# Minibinder design against ribosomal protein bL21

The target was the bacterial large ribosomal subunit protein bL21.

Target sequence: MFAIIELGAKQFKVSPDQVFVAEKTGNTVGSTVETKVLLLSDNNKVNIGSPALSGAKVTLKVLEDCKGEKIHGFKYKKRKNYKKSWGHRQQLQKLQVVSISG

Starting binder sequence: GRRIIRLARKLARILQRPPSEETKKEALRVFKELVRAIREDDEDSEDSREMKEYILYRSIIRMVRKGVDAKEIQKILNQ

The predicted pose of the binder on its target:
């Protein structure tokens, strides 16, 4: 069993109890988020949204805030041959699939 | 595998064209062949199953976004 959900500008294939990381949802740790379901597959029967399934939902729990790998913005200097690092990191959240219903 | 990937690429190219009734019908024809190829494939590894699922669901979502009727897609899947 799996669902395809849309979260922000991205789609995710998710299964029950799966933990995954996505961009911050704007919800606090410990809260739940319901998502739009684009497609739901159960026992090899596929239900297709047009564009979304109105009778289906996926509930996610926000487990923690986290940051992605540090992204280097850098300037190459010939004399010193060094990287100048910037402190920008993606704002991410760890999410768990609590339920898939449809 | 190689037939599945070839058909998935053919479908993607069709769906890059402006939507029309002819384009939608052609997309459905190729999708039917793709579903058949997936079902007839004897390879049963975890990687193969994941590839088949990914190709299948991406194709469906792309067709719906281009205006292909989800009922026609469902009909093919239910055969």
């Amino acid at each position: 069993m799996f669902a395809i959900i849309e979260l922000g500008a991205k789609q995710f294939k998710v299964s029950p109890d799966q933990v995954f990381v996505a961009e911050k949802t704007g919800n606090t740790v410990g809260s739940t988020v319901e998502t739009k379901v684009l497609l739901l597959s159960d026992n090899n029967k596929v239900n297709i949204g047009s564009p979304a399934l109105s009778g289906a939902k996926v509930t996610l729990k926000v487990l923690e805030d986290c940051k992605g790998e540090k992204i280097h913005g850098f300037k190459y200097k010939k004399r010193k041959n060094y990287k100048k690092s910037w402190g920008h990191r993606q704002q991410l959240q760890k999410l768990q699939v609590v339920s898939i219903s449809g | 595998g190689r037939r599945i990937i070839r058909l998935a690429r053919k479908l993607a190219r069709i769906l890059q064209r402006p939507p029309s009734e002819e384009t939608k019908k052609e997309a459905l024809r190729v999708f039917k062949e793709l579903v058949r190829a997936i079902r007839e494939d004897d390879e049963d590894s975890e990687d193969s199953r994941e590839m088949k699922e990914y190709i299948l669901y991406r194709s469906i979502i792309r067709m719906v976004r281009k205006g292909v009727d989800a009922k026609e897609i469902q009909k093919i899947l239910n055969q």

All structures and effects on binding described here were computed, not measured, and may be mistaken.

## The Leu39 and Ile48 patch and the adjoining strand

The first trial made the change I60V in helix 3 of the binder, where Ile60 rested against the target's Leu39 and Ile48. The calculation favored it, and it became the working design. Val60 kept both contacts, while others shifted. The binder's Tyr57 reached Leu39 and left Lys13, and its Glu53 left Phe2. Its Gln74 settled against Asn47 and moved its hydrogen bond from the backbone of Val46 to that of Ile48. The smaller side chain may have let the helices seat differently on this hydrophobic patch.

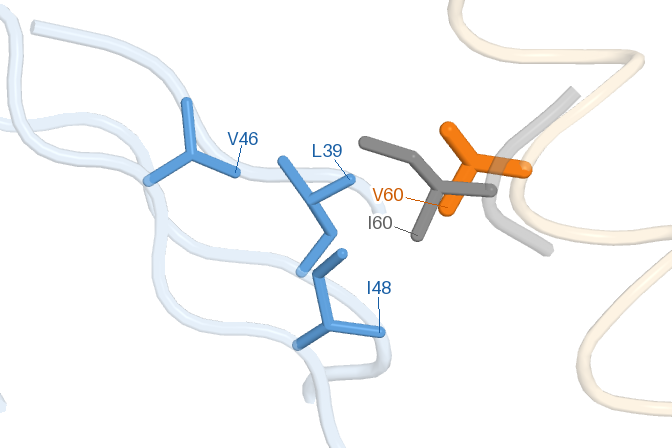
The I60V change beside the target's Leu39, Val46 and Ile48, with the old side chain in gray, the new one in orange and target residues in blue. Here and below, any dashes link polar atoms that lie close in one sampled model; some don't hold up in repeat predictions, and the text doesn't count them.

The next trial paired I73F with N78S in helix 4. Ile73 lay against the target's Ile48, and Asn78 hydrogen-bonded to the backbone of its Val46. The pair was strongly disfavored and was dropped. No reliable bound arrangement emerged. A phenyl ring might have crowded Ile48, or serine might have been too short to reach the backbone, but the effects could not be separated.

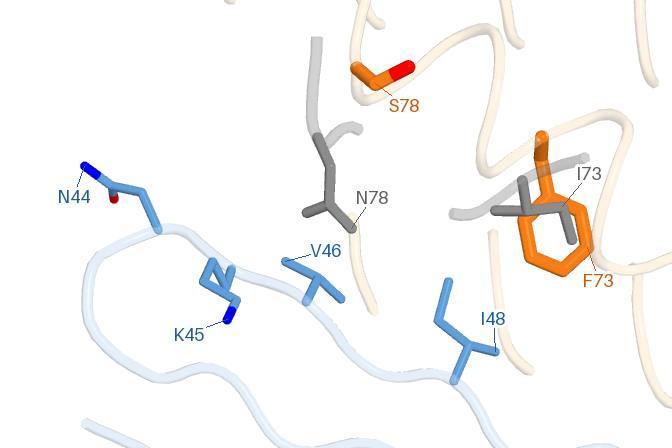
The N78S and I73F changes with the target's Asn44, Lys45, Val46 and Ile48.

Q74S shortened a helix 4 glutamine that lay along the target's Asn47 and Ile48 and hydrogen-bonded to the Ile48 backbone. This change was expected to hurt binding, so Gln74 stayed. Ser74 only grazed Val46 and Ile48, and the hydrogen bond was gone. Serine is also polar, but it probably lacked the length to reach the strand.

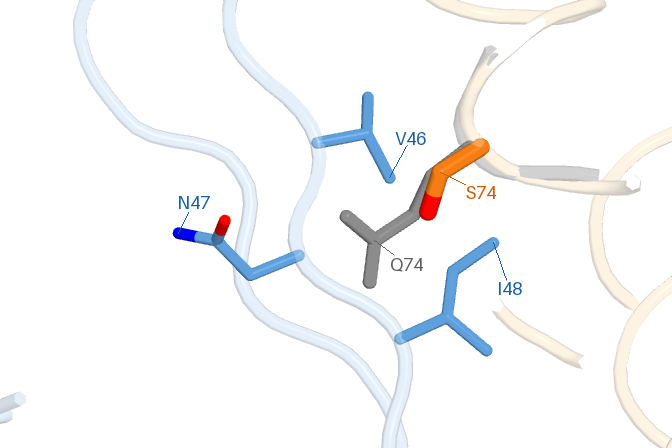
The Q74S change near the target's Val46, Asn47 and Ile48.

With N78F, an aromatic ring replaced the binder amide that bonded to the backbone of the target's Val46. The calculation disfavored this heavily, and the working design was unchanged. The variant could not be placed on the target with confidence. Phenylalanine cannot make the amide's hydrogen bond, and its bulk may also have fitted poorly against the strand.

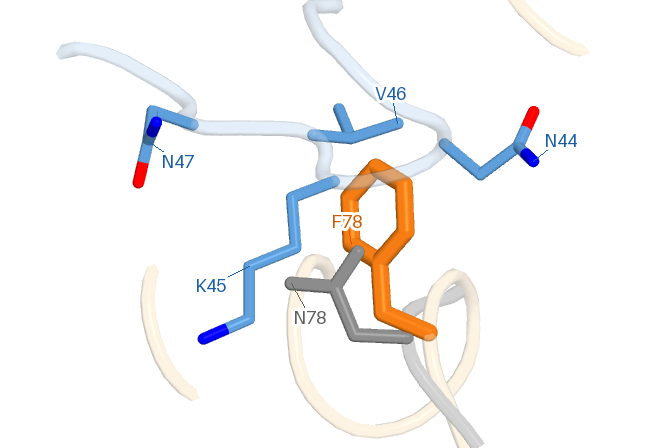
The N78F variant laid onto the earlier design's pose, with the target's Asn44, Lys45, Val46 and Asn47.

## Glu6 and the Ile48 surface

R65N altered the helix 3 arginine that formed a salt bridge with the target's Glu6. It was expected to hurt and was not kept. Asn65 made no lasting contact with the target, most likely because it had neither the positive charge nor the reach of arginine.

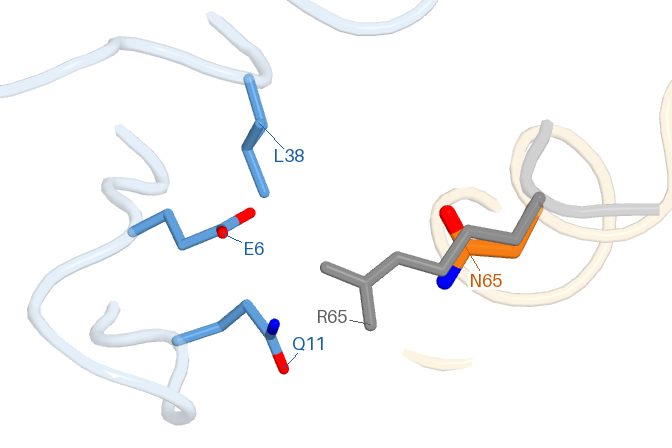
The R65N change near the target's Glu6, Gln11 and Leu38.

One trial combined V60F, V64S and A70H. In helix 3, Val60 touched the target's Leu39 and Ile48, and Val64 brushed the stretch from Ile48 to Pro51. In helix 4, Ala70 sat against Ile48. Together the changes were expected to hurt badly, and all were discarded. The model gave no dependable complex. Two large rings may have overfilled the space around Ile48, although the loss could not be assigned to any one change.

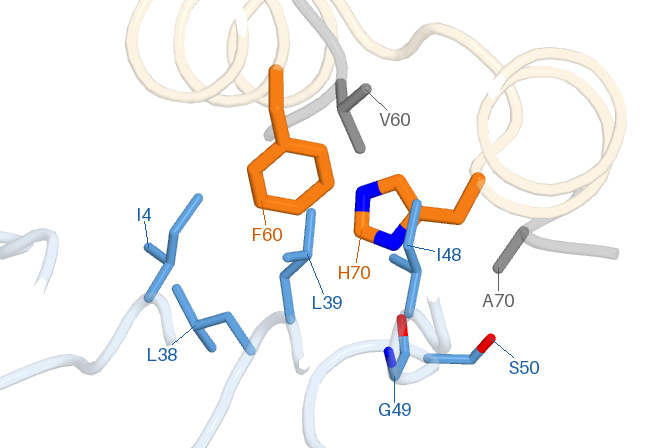
The V60F and A70H changes with the target's Ile4, Leu38, Leu39, Ile48, Gly49 and Ser50.

Y54M and I73L were tried together. The binder's Tyr54, in helix 3, had no consistent target contact, while its Ile73 leaned on the target's Ile48. The pair was favored by the calculation, and both changes entered the working design. Met54 made no steady contact either, and Leu73 only skimmed Ile48, so the contacts did not explain the gain. Better packing between the binder's own helices was one possibility.

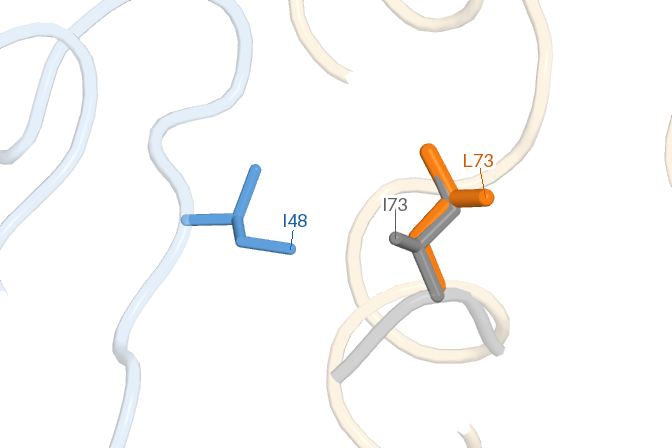
The I73L change beside the target's Ile48.

## The binder's loop, helix 2 and the Glu6 contact

V68F enlarged a residue in the loop between helices 3 and 4 that had no regular contact with the target. The calculation was indifferent to it, and Val68 was retained. Phe68 also stayed off the target. A salt bridge appeared elsewhere, between the binder's Glu50 and the target's Lys13, without any net predicted benefit.

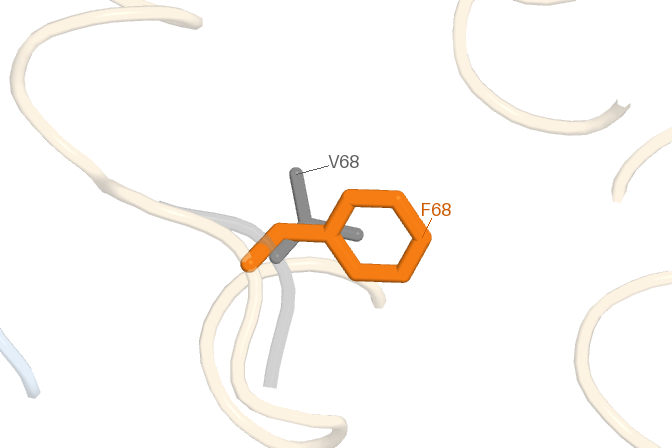
The V68F change, with no target residue close enough to be drawn.

The following trial joined R65E to L73F. The binder's Arg65 paired with the target's Glu6, and its Leu73 lightly touched Ile48. The combination was sharply disfavored and was set aside. No trustworthy pose was found. Glutamate would have put a negative charge near Glu6, making repulsion a plausible cause. Phe73 had now appeared in two heavily disfavored variants, though never alone.

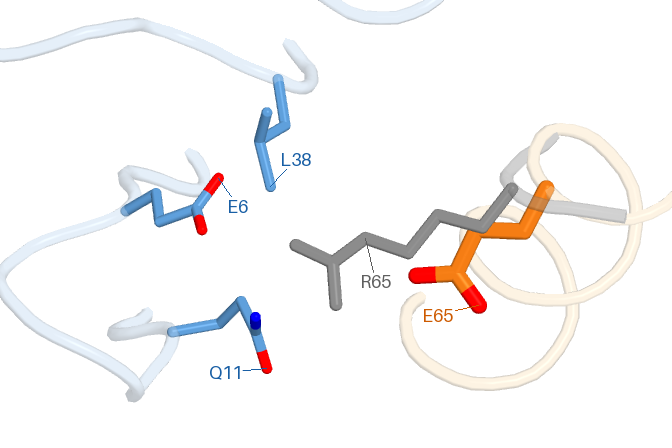
The R65E change with the target's Glu6, Gln11 and Leu38.

K32R exchanged one positive side chain for another in helix 2, where Lys32 did not engage the target. It was expected neither to help nor to hurt and was not carried forward. Arg32 made no stable contact either, as might be expected of a conservative change away from the interface.

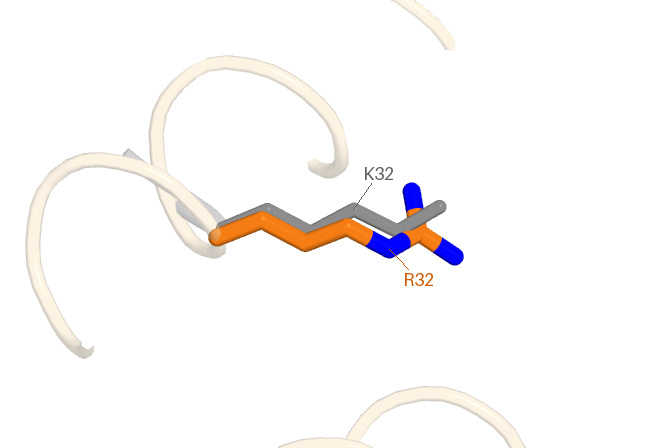
The K32R change, with no target residue near enough to be shown.

## Around Val46, Asn47 and Ile48

V60M lengthened the binder's Val60, which in the working design now rested on the target's Ile48 alone. The calculation came out strongly against it, and valine stayed. Met60 touched Leu39, Val46 and Ile48, the binder's Val64 gained contact with Ile48, and the bridge from its Glu50 to Lys13 reappeared. However, Ala70 in helix 4 lost its packing on Ile48, as did Asn78 on Val46. Methionine may have wedged that helix away from the target. This fitted the earlier preference for valine over isoleucine, and showed that a side chain could touch more of the target while the design fared worse.

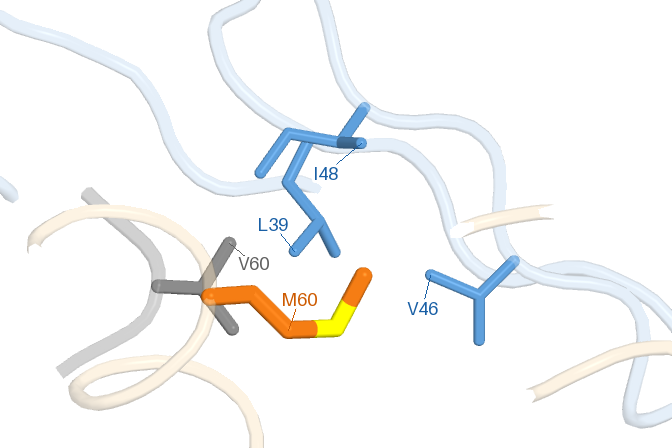
The V60M change among the target's Leu39, Val46 and Ile48.

E53H and Q74L came next. Glu53, in helix 3, formed a salt bridge with the target's Lys13. The binder's Gln74 lay across Val46, Asn47 and Ile48, with hydrogen bonds to Asn47 and the Ile48 backbone. The pair was expected to hurt substantially, and neither change was adopted. The binder's position on the target became uncertain. Histidine removed the negative charge and leucine removed the hydrogen-bonding amide, so either loss, or both, could have been responsible.

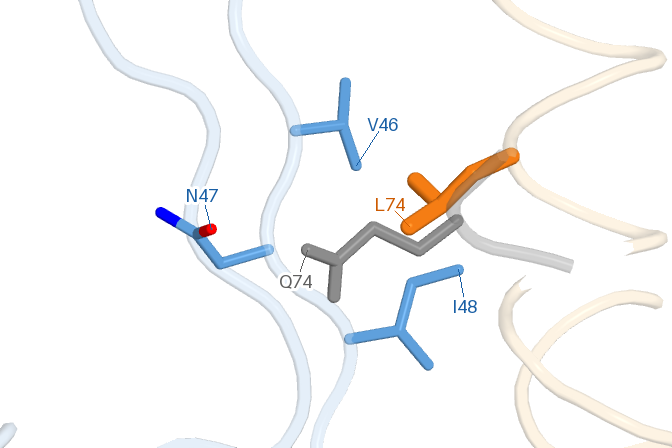
The Q74L change with the target's Val46, Asn47 and Ile48.

A70V and L77S both fell in helix 4, where Ala70 met the target's Ile48 and Leu77 covered its Val46. This variant was disfavored, leaving the working design as it was. Val70 kept Ile48 and added the target's Ser50, and the binder's Glu50 again paired with Lys13. Ser77 lost Val46 and only brushed Ile48. Removing the hydrophobic cover from Val46 seemed the likelier cost, but valine at position 70 was not tested separately.

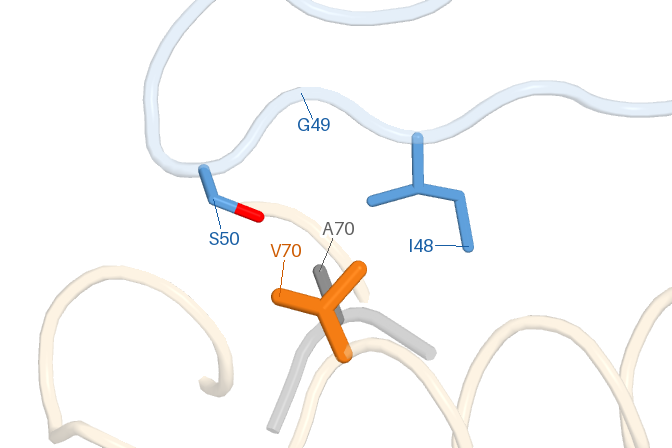
The A70V change beside the target's Ile48, Gly49 and Ser50.

Q74Y and N78W put aromatic rings in place of two helix 4 amides. Gln74 held the target's strand from Val46 to Ile48 through packing and hydrogen bonds, while Asn78 lay against Lys45 and Val46 and bonded to the Val46 backbone. The calculation disfavored the pair by a wide margin, and it was dropped. No credible docked structure resulted. Both new side chains can donate hydrogen bonds, but their rings probably could not match the fit of the amides.

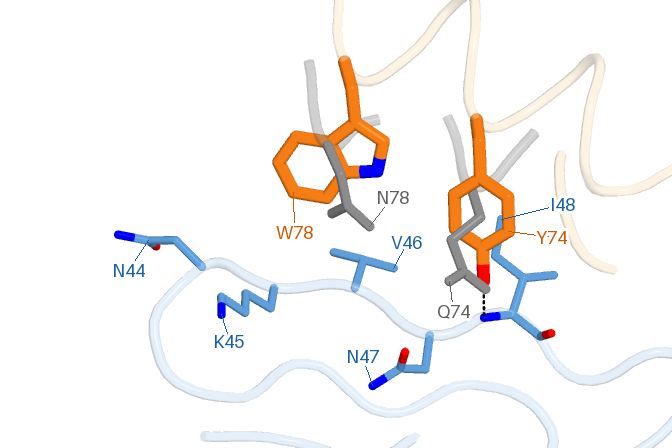
The Q74Y and N78W changes along the target's Asn44, Lys45, Val46, Asn47 and Ile48.

## The binder's scaffold and the face near Lys13

A trial of L15V, F31L and S48G shrank one binder residue in each of helices 1, 2 and 3, none of them in steady contact with the target. The set was expected to help, and all three changes joined the working design. The new residues also stayed clear of the target, while the binder's Glu50 gained its salt bridge to Lys13. That bridge had also appeared in neutral and disfavored variants, so it was a weak explanation. A subtle adjustment of the fold was possible, with no single change identifiable as the cause.

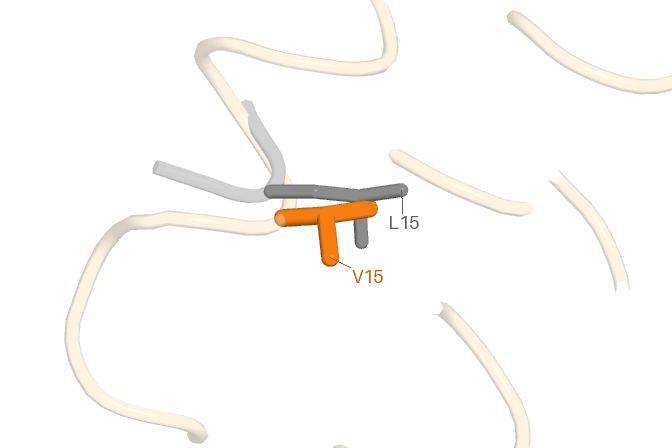
The L15V change, with no target residue within drawing distance.

E50W and R65T replaced two charged residues of helix 3: Glu50, now paired with the target's Lys13, and Arg65, paired with its Glu6. A large penalty was predicted, and the changes were not kept. Neither Trp50 nor Thr65 held any steady contact with the target. Losing Arg65 had already been disfavored in isolation and probably contributed here, while the share due to tryptophan was unknown.

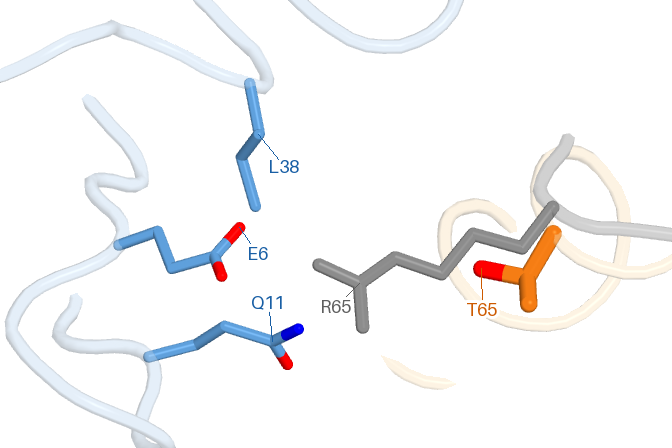
The R65T change near the target's Glu6, Gln11 and Leu38.

I38V and E50N were then made together. The binder's Ile38, in helix 2, had no persistent target contact, and its Glu50 formed the salt bridge with Lys13. The calculation favored the pair, which became the working design. Val38 remained off the target, and Asn50 hydrogen-bonded to Lys13. Elsewhere, the binder's Met54 packed against Gln11, its Arg58 bonded to the Gln11 backbone, and its Gln74 gained packing against Val46. With Glu53 still supplying a negative charge to Lys13, a neutral partner at position 50 may have sufficed and let helix 3 settle toward Gln11. Neither change was tested alone.

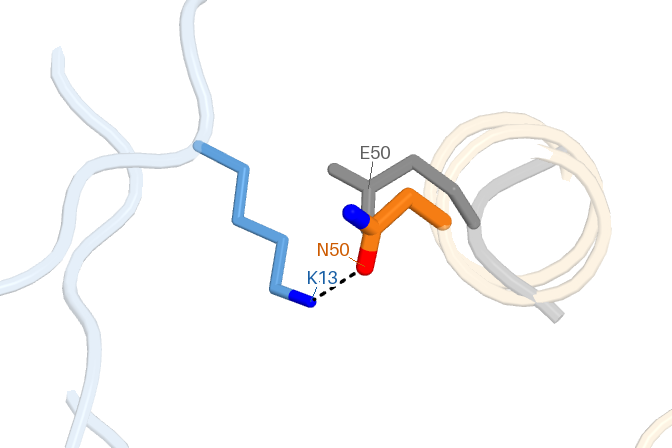
The E50N change beside the target's Lys13.

## What the predictions favor on bL21

The best design overall carried L15V, F31L, I38V, S48G, E50N, Y54M, I60V and I73L. The calculation favored it greatly over the start, and its interface was modelled with confidence.

Final binder sequence: GRRIIRLARKLARIVQRPPSEETKKEALRVLKELVRAVREDDEDSEDGRNMKEMILYRSVIRMVRKGVDAKELQKILNQ

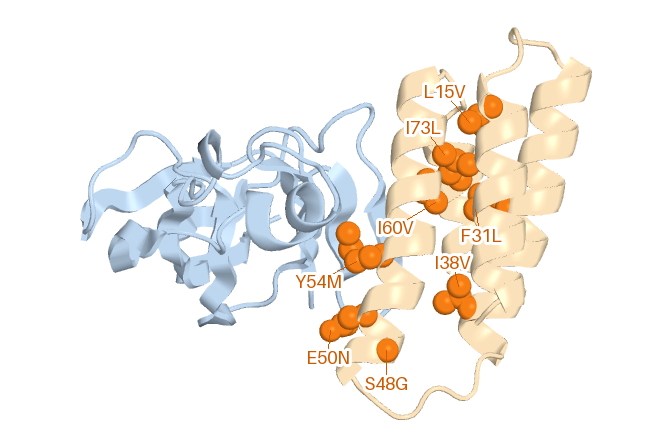
The whole final complex, with the target in pale blue, the binder in pale orange and side chains that differ from the start as orange spheres.

The predictions favored a closely fitted hydrophobic center, supplied by helices 3 and 4. The binder's Tyr57 covered the target's Phe2, Ile4 and Leu39, and its Ile61 met Ile4 and Leu38, although neither was varied. Its Val60 and Ala70 sat on Ile48, and its Leu77 on Val46. Position 60 gave the clearest lesson on size, with valine preferred to isoleucine and strongly preferred to methionine.

Along the target's strand from Lys45 to Ile48, the calculation favored amides able to reach the backbone, namely the binder's Gln74 and Asn78. At the target's Glu6, it favored the long, positive Arg65. The target's Lys13 was served by the binder's acidic Glu53 and polar Asn50, with Met54 packing against Lys13 and Gln11, and Arg58 bonding to the Gln11 backbone.

The predictions argued against enlarging binder position 60, shortening Gln74, putting a ring at position 78 or removing the charge of Arg65. Rings at positions 70, 73 and 74, serine at 77 and histidine at 53 occurred only in disfavored combinations, so the case against each was less certain.